A phenylalanine on a loop of the target, a DUF5678 domain-containing protein from Sphingomonadales, stood out at this site because side chains from several helices of an 89-residue minibinder closed around it. All structures and binding effects described here were model predictions, and experiments might show otherwise.

Target sequence: MASGTRNIRMLISQDCFAFLANAMCEFSKKTARFQSLRATVQHACSSASSMEIARADLDRFLAEYPVEGKVKVWLEVGADWLDDYDTFRRKVAQVGGKPVQDKAVIPFLIHLAQVRGVF

Starting binder sequence: SPEENLRRIIEELIGLAKAYARLMIEMVKAGVSFEDKDEIFRMFQNEDLEGFKEFLKRQPEVSEEDKRALIELAKEVVERMKRYQALRQ

The two are predicted to dock like this:
Amino acid sequence: MASGTRNIRMLISQDCFAFLANAMCEFSKKTARFQSLRATVQHACSSASSMEIARADLDRFLAEYPVEGKVKVWLEVGADWLDDYDTFRRKVAQVGGKPVQDKAVIPFLIHLAQVRGVF
Amino acid sequence: SPEENLRRIIEELIGLAKAYARLMIEMVKAGVSFEDKDEIFRMFQNEDLEGFKEFLKRQPEVSEEDKRALIELAKEVVERMKRYQALRQ
Repeated sequence: MASGTRNIRMLISQDCFAFLANAMCEFSKKTARFQSLRATVQHACSSASSMEIARADLDRFLAEYPVEGKVKVWLEVGADWLDDYDTFRRKVAQVGGKPVQDKAVIPFLIHLAQVRGVF
Repeated sequence: SPEENLRRIIEELIGLAKAYARLMIEMVKAGVSFEDKDEIFRMFQNEDLEGFKEFLKRQPEVSEEDKRALIELAKEVVERMKRYQALRQ
């Protein structure tokens, strides 16, 4: 059977990377455990997958958060949370009414986790 | 007391997490490519400063000045990891 993992490859801005790294720090503080970036995204995905997404919140985030840049980020989505991630990505696309790229989905997921106080 | 020990663990963790996040940001500024972020994470979990130095040798686009600065940040992360892990037992 095919592997249940997917490698996300994205080119993002330094500010976007700093945003992700700071979320990793927040998650580490909350859990009192040293946490990787991958674990941080996985936790946000598991906790935020049931959240409702308002179109206005999505539109505001995408308008205000520049993600494009030259920083290469390679992120493995593990088999145990790939379905959760794909479900969330499809939900973002449905709410926005158009296909979405992972480099928009990942920062928005982290943003939602922060707003909900998951970190 | 148990409460004071937990507070010390959390304080050391906060310092460790901030130092690691800073290192990651500075690595990006120096032009380090991140093809397996878990490798770097595991190096610091294992307090493996030498592994990190070898990783930097494999980064031909990073200047020697930047490598030296990144190693100093990595030393701080390793020192903080050692303190954190000692408290955690």

That residue, target Phe34, lay among binder Leu13, Leu16 and Tyr20 from helix 1, Phe41 and Gln45 from helix 2, and Met81 from helix 4. Helix 1 also ran along the target helix from Phe17 to Lys29, and the binder loop after it reached a target strand at Trp74. Each variant was made from the best design so far, the incumbent, and compared with it.

Y84W replaced a helix 4 tyrosine that hydrogen-bonded to the backbone of target Ala32. The variant was annotated as affinity-enhancing in the prediction and became the incumbent. Trp84 lay against target Arg33 and Phe34, while the hydrogen bonds to Ala32 from binder positions 84 and 88 disappeared. Covering the loop with a broad indole was probably worth more than those bonds.

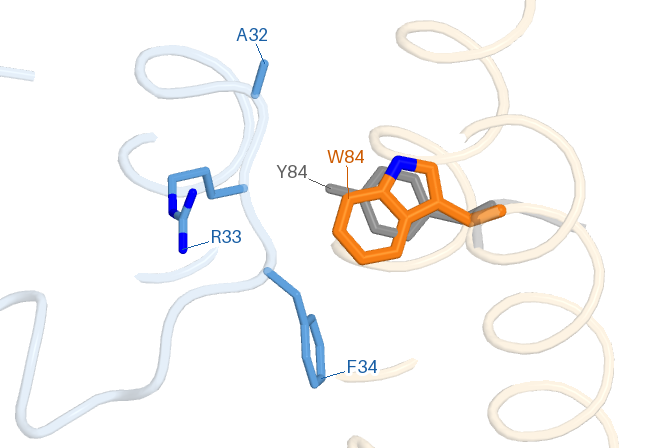
Y84W beside target Ala32, Arg33 and Phe34, with the old side chain in gray, the new one in orange and target residues in blue. The close-ups each come from a single predicted structure, whose polar contacts are dashed; the text counts only contacts that most of the models share.

K18E reversed the charge of a helix 1 lysine that only grazed target Cys25. Predicted binding after K18E was stronger, and the change was kept. Glu18 rested on target Cys25 and Lys29 and formed a salt bridge with the latter. The likely benefit was an attractive charge pair where two lysines had been neighbours.

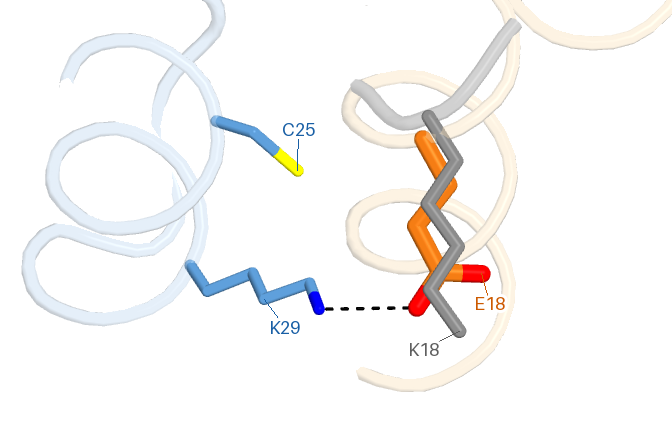
K18E with target Cys25 and Lys29.

E35W changed a binder loop glutamate in marginal contact with target Lys72 and Trp74. The variant's affinity was estimated to be close to that of the incumbent, which stayed. Trp35 packed against target Trp74, but binder Lys37 left target Phe17. The added aromatic contact apparently brought no net benefit.

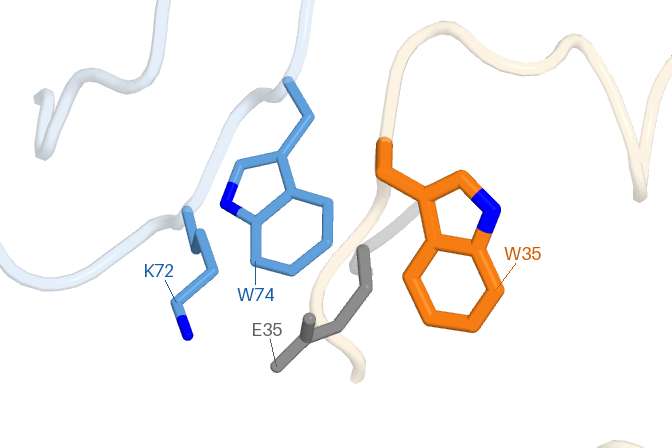
E35W with target Lys72 and Trp74.

L16Y altered a helix 1 leucine that touched target Phe34. For this variant, the computed affinity declined sharply. Tyr16 still met Phe34, but binder Trp84 lost both Arg33 and Phe34 of the target, and binder Leu13 lost Arg33. The larger ring seemed to crowd its neighbours off the target loop.

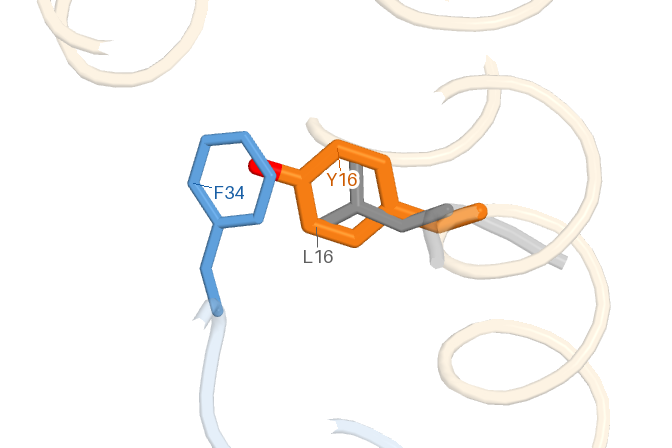
L16Y next to target Phe34.

A21L enlarged a helix 1 alanine that sat against target Cys25. In the model, the variant looked like neither a better nor a worse binder than the incumbent, and it was set aside. Leu21 reached target Ala21, Asn22 and Cys25, while binder Glu18 came away from Cys25 and binder Ile25 from target Ala21. The leucine may simply have taken over surface that its neighbours had covered.

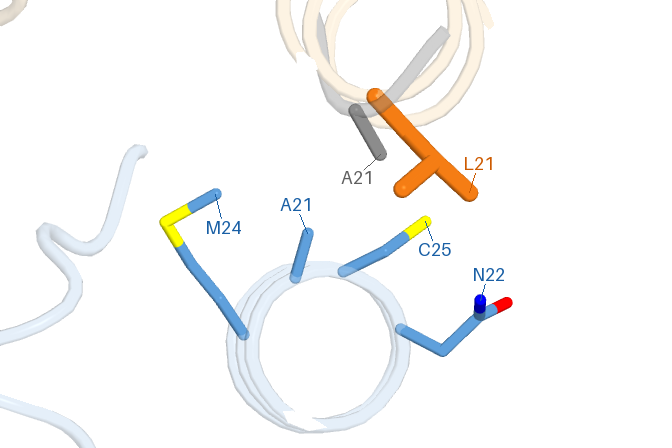
A21L among target Ala21, Asn22, Met24 and Cys25.

I25Y replaced a helix 1 isoleucine lying over target Ala18 and Ala21. The prediction marked this variant as strongly affinity-lowering. Tyr25 kept only Ala18, and binder Glu18 lost its packing with target Cys25. A compact branched side chain probably fitted these closely spaced helices better than a long ring with a polar tip.

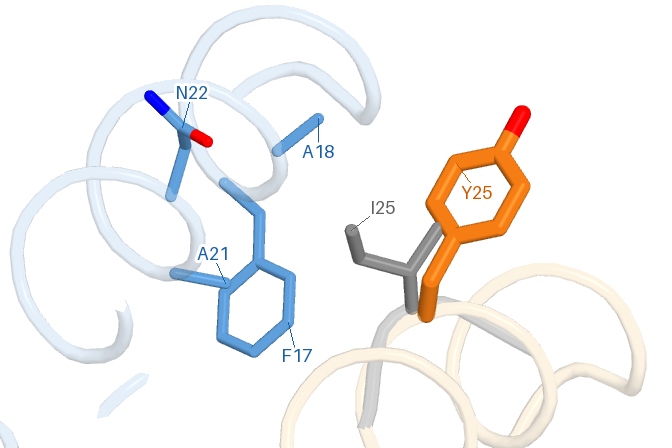
I25Y facing target Phe17, Ala18, Ala21 and Asn22.

R88K exchanged a helix 4 arginine that sat near the like charge of target Arg33. Modelled binding after R88K was about the same, so Arg88 remained. Lys88 made no lasting contact with the target, which suggested that the nearby positive charges had cost little.

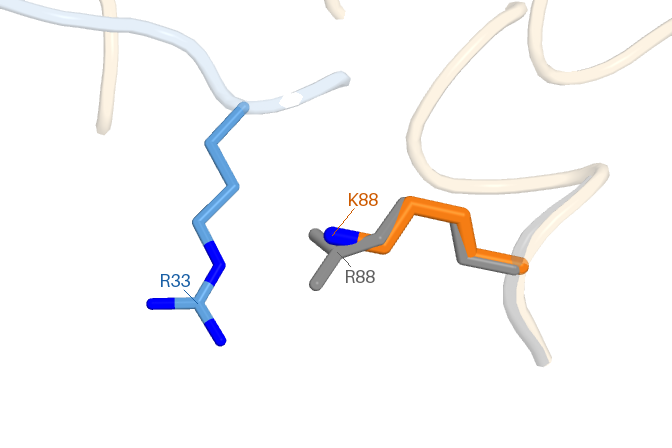
R88K near target Arg33.

Y20W+A21M+R88H changed binder Tyr20, which touched target Met24 and Phe34, along with the alanine on target Cys25 and the arginine near target Arg33. The variant's affinity was estimated to be far lower than the incumbent's. Trp20 kept the same partners, Met21 spread over target Ala21, Asn22 and Cys25, and His88 had no stable partner. Binder Asp36 gained contacts with target Leu37 and Arg38, but binder Trp84 lost target Phe34. Crowding by Trp20 was a plausible cause, although no variant tested it alone.

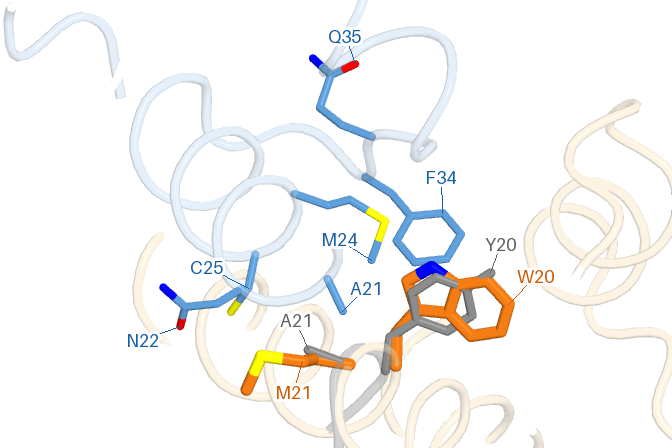
Y20W+A21M with target Ala21, Asn22, Met24, Cys25, Phe34 and Gln35.

E18Y replaced the helix 1 glutamate that touched target Cys25 and paired with target Lys29. For this variant, the predicted affinity fell steeply. Tyr18 retained Cys25 but had no contact with Lys29. Since glutamate had now outperformed both lysine and tyrosine, the salt bridge was the likeliest source of its advantage.

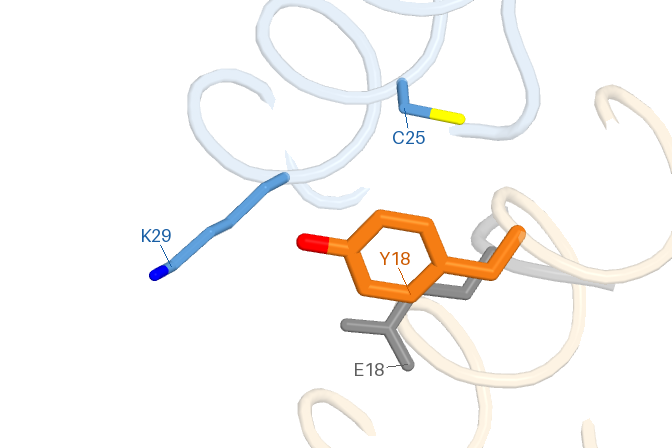
E18Y with target Cys25 and Lys29.

L13Y changed a helix 1 leucine resting on target Ala32 and Arg33. The modelled variant looked like a much worse binder than the incumbent. Tyr13 itself touched target Ser28, Ala32, Arg33 and Phe34 and hydrogen-bonded to the backbone of Arg33 and Phe34. Binder Trp84, however, lost its hold on that loop, as it had with L16Y. The new contacts apparently could not make up for displacing the tryptophan.

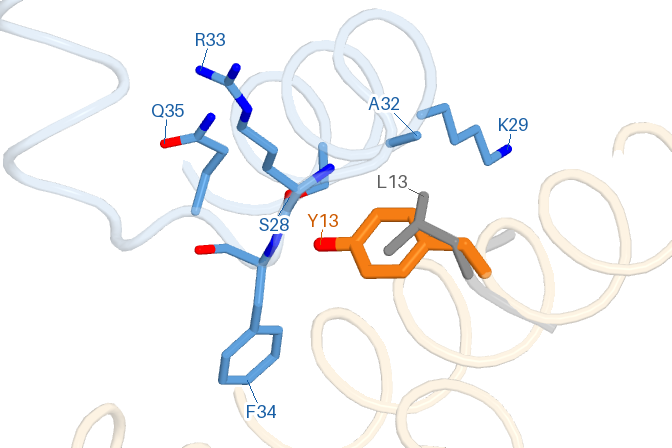
L13Y beside target Ser28, Lys29 and the loop from Ala32 to Gln35.

K29G removed the side chain of a binder lysine in helix 1 that just brushed target Gln14. The variant was annotated as affinity-preserving in the prediction and was not adopted. Gly29 remained at the fringe of Gln14, and binder Val28 lost its contact there. Packing at this end of the target helix seemed to matter little.

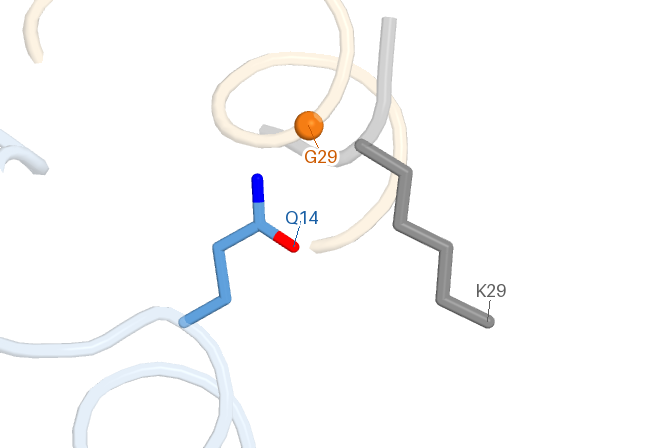
K29G near target Gln14.

E35Y returned to the binder loop glutamate that lightly touched target Lys72 and Trp74. Computed binding after E35Y was essentially unchanged, and the incumbent stood. Tyr35 packed against Lys72 and hydrogen-bonded to it, and the binder's own Phe34 gained a backbone hydrogen bond with the same residue. Contacts lost at target Gln14 and Phe17 may have offset this, but neither aromatic tried here had improved on glutamate.

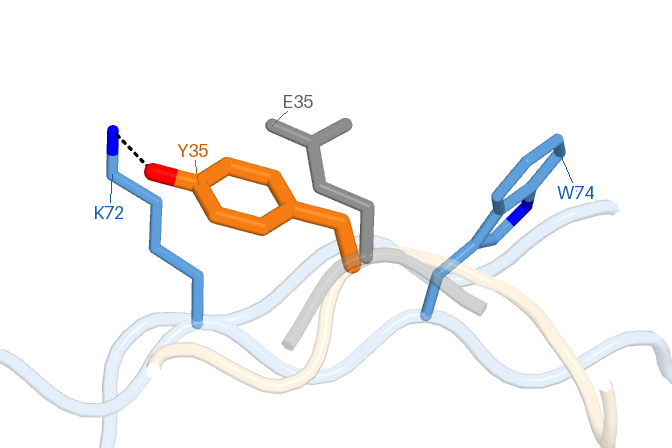
E35Y with target Lys72 and Trp74.

V28A+K37P+F41Y changed a helix 1 valine on target Gln14, Phe17 and Val71, a helix 2 lysine on target Phe17, and a helix 2 phenylalanine on target Phe34, Gln35 and Ser36. The variant's affinity was estimated to be higher than the incumbent's, and all three changes were carried forward. Ala28 kept Phe17 and Val71, Pro37 skimmed target Val73 and Trp74, and Tyr41 added a hydrogen bond to the backbone of target Phe34 while preserving the ring's packing. In the binder loop, Ser33 met target Lys72, and binder Phe34 gained packing with Val71 and a backbone hydrogen bond with Lys72. The smaller alanine and rigid proline may have let this loop settle against the strand, but the gain could not be assigned to any one change.

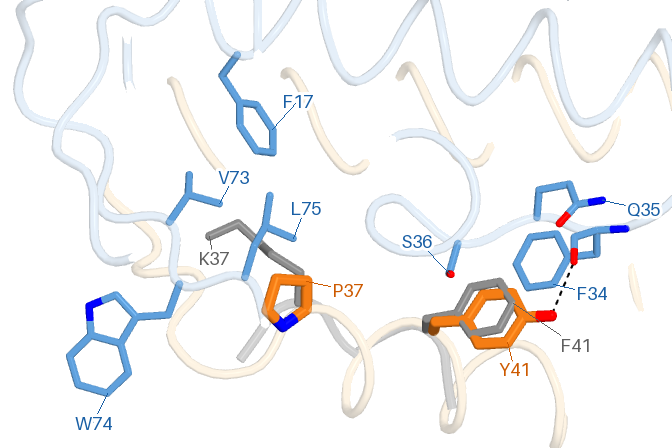
K37P+F41Y with target Phe17, Phe34 to Ser36, and Val73 to Leu75.

E18Q+A28L+Y41R altered the glutamate paired with target Lys29, the alanine on target Phe17 and Val71, and the tyrosine lying along target Phe34 to Ser36. For this variant, the expected affinity dropped greatly. The binder could not be placed reliably on the target, so there were no contacts to explain the result. Loss of the salt bridge, bulk at position 28 and a charge in place of the ring at position 41 could each have contributed.

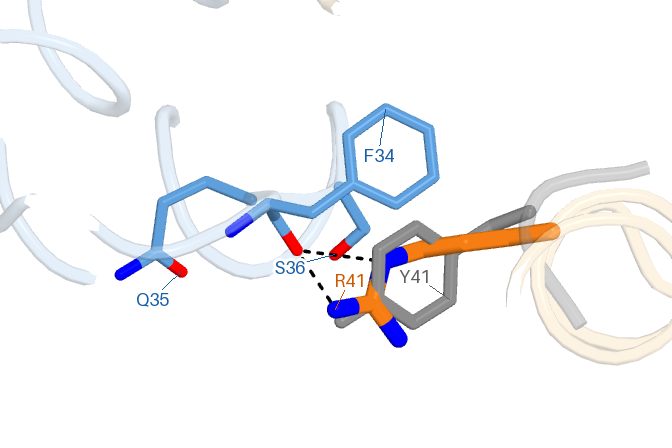
Y41R with target Phe34, Gln35 and Ser36.

K29R+D38I+F44W changed binder Lys29, which now lay against target Gln14, and two helix 2 residues: Asp38, salt-bridged to target Arg38, and Phe44, on target Phe34. In the model, the variant looked like a worse binder than the incumbent. Each new side chain kept its predecessor's partner, but Ile38 could offer Arg38 only packing. The missing charge pair was a reasonable explanation, though its effect was not separated from those of the other changes.

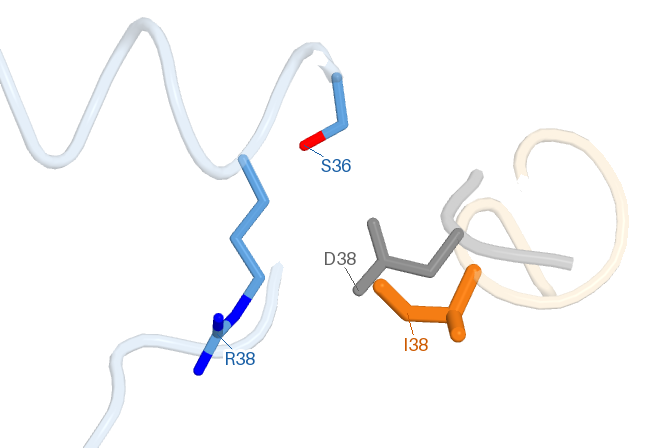
D38I beside target Ser36 and Arg38.

A21S+Y41F+M43L replaced the alanine on target Cys25, the tyrosine hydrogen-bonded to target Phe34, and a helix 2 methionine with no persistent target contact. The prediction classed the variant as affinity-preserving, and the incumbent was retained. Ser21 touched target Ala21 and Cys25, Leu43 stayed out of the interface, and Phe41 kept the loop packing without the hydrogen bond. Unless the other changes compensated, the ring at position 41 mattered more than its hydroxyl.

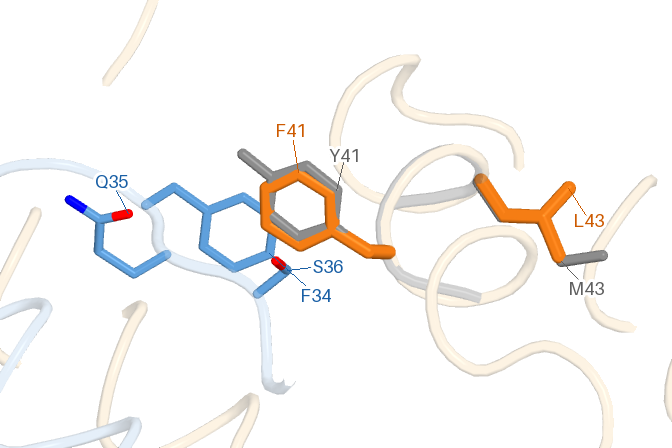
Y41F+M43L with target Phe34, Gln35 and Ser36.

L13S shortened the helix 1 leucine on target Ala32 and Arg33. Predicted binding after L13S was about the same, and leucine stayed. Ser13 touched only Ala32, and binder Arg88 moved close to target Arg33. Taken with L13Y, this suggested that position 13 contributed little directly and mainly had to leave room for binder Trp84.

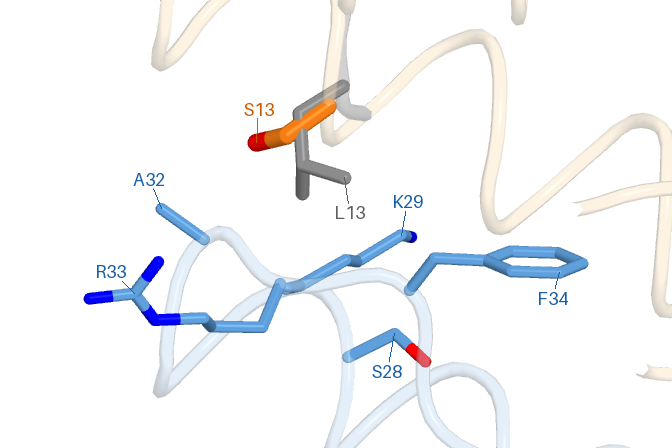
L13S with target Ser28, Lys29, Ala32, Arg33 and Phe34.

The best design overall carried K18E+V28A+K37P+F41Y+Y84W. It was predicted to bind far better than the starting design, and its interface was modelled with confidence.

Final binder sequence: SPEENLRRIIEELIGLAEAYARLMIEMAKAGVSFEDPDEIYRMFQNEDLEGFKEFLKRQPEVSEEDKRALIELAKEVVERMKRWQALRQ

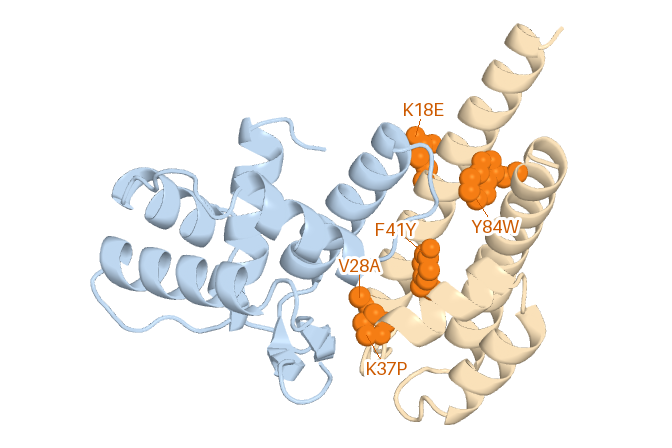
The whole final complex, with the target in pale blue, the binder in pale orange and the side chains that differ from the start as orange spheres.

The predictions favored a binder that enclosed target Phe34 in closely fitted, largely nonpolar side chains: tryptophan at position 84, leucine at 16, tyrosine at 20 and tyrosine or phenylalanine at 41, supported by Phe44 and Met81. Along the target helix they favored glutamate at binder position 18, opposite target Lys29, and isoleucine at 25 over the target's alanines. Aspartate at 38, facing target Arg38, and alanine at 28 with proline at 37, flanking the loop that paired with the target strand, were also preferred, though only on the evidence of combined changes. Binder positions 21, 29, 35 and 88 tolerated the single changes tried without benefiting from them.

The changes to avoid were tyrosine at binder position 13, 16, 18 or 25 and, more tentatively, removal of the acid at 38 or the ring at 41. Every variant that pulled Trp84 off target Phe34 was predicted to bind much more weakly, even when it gained contacts elsewhere.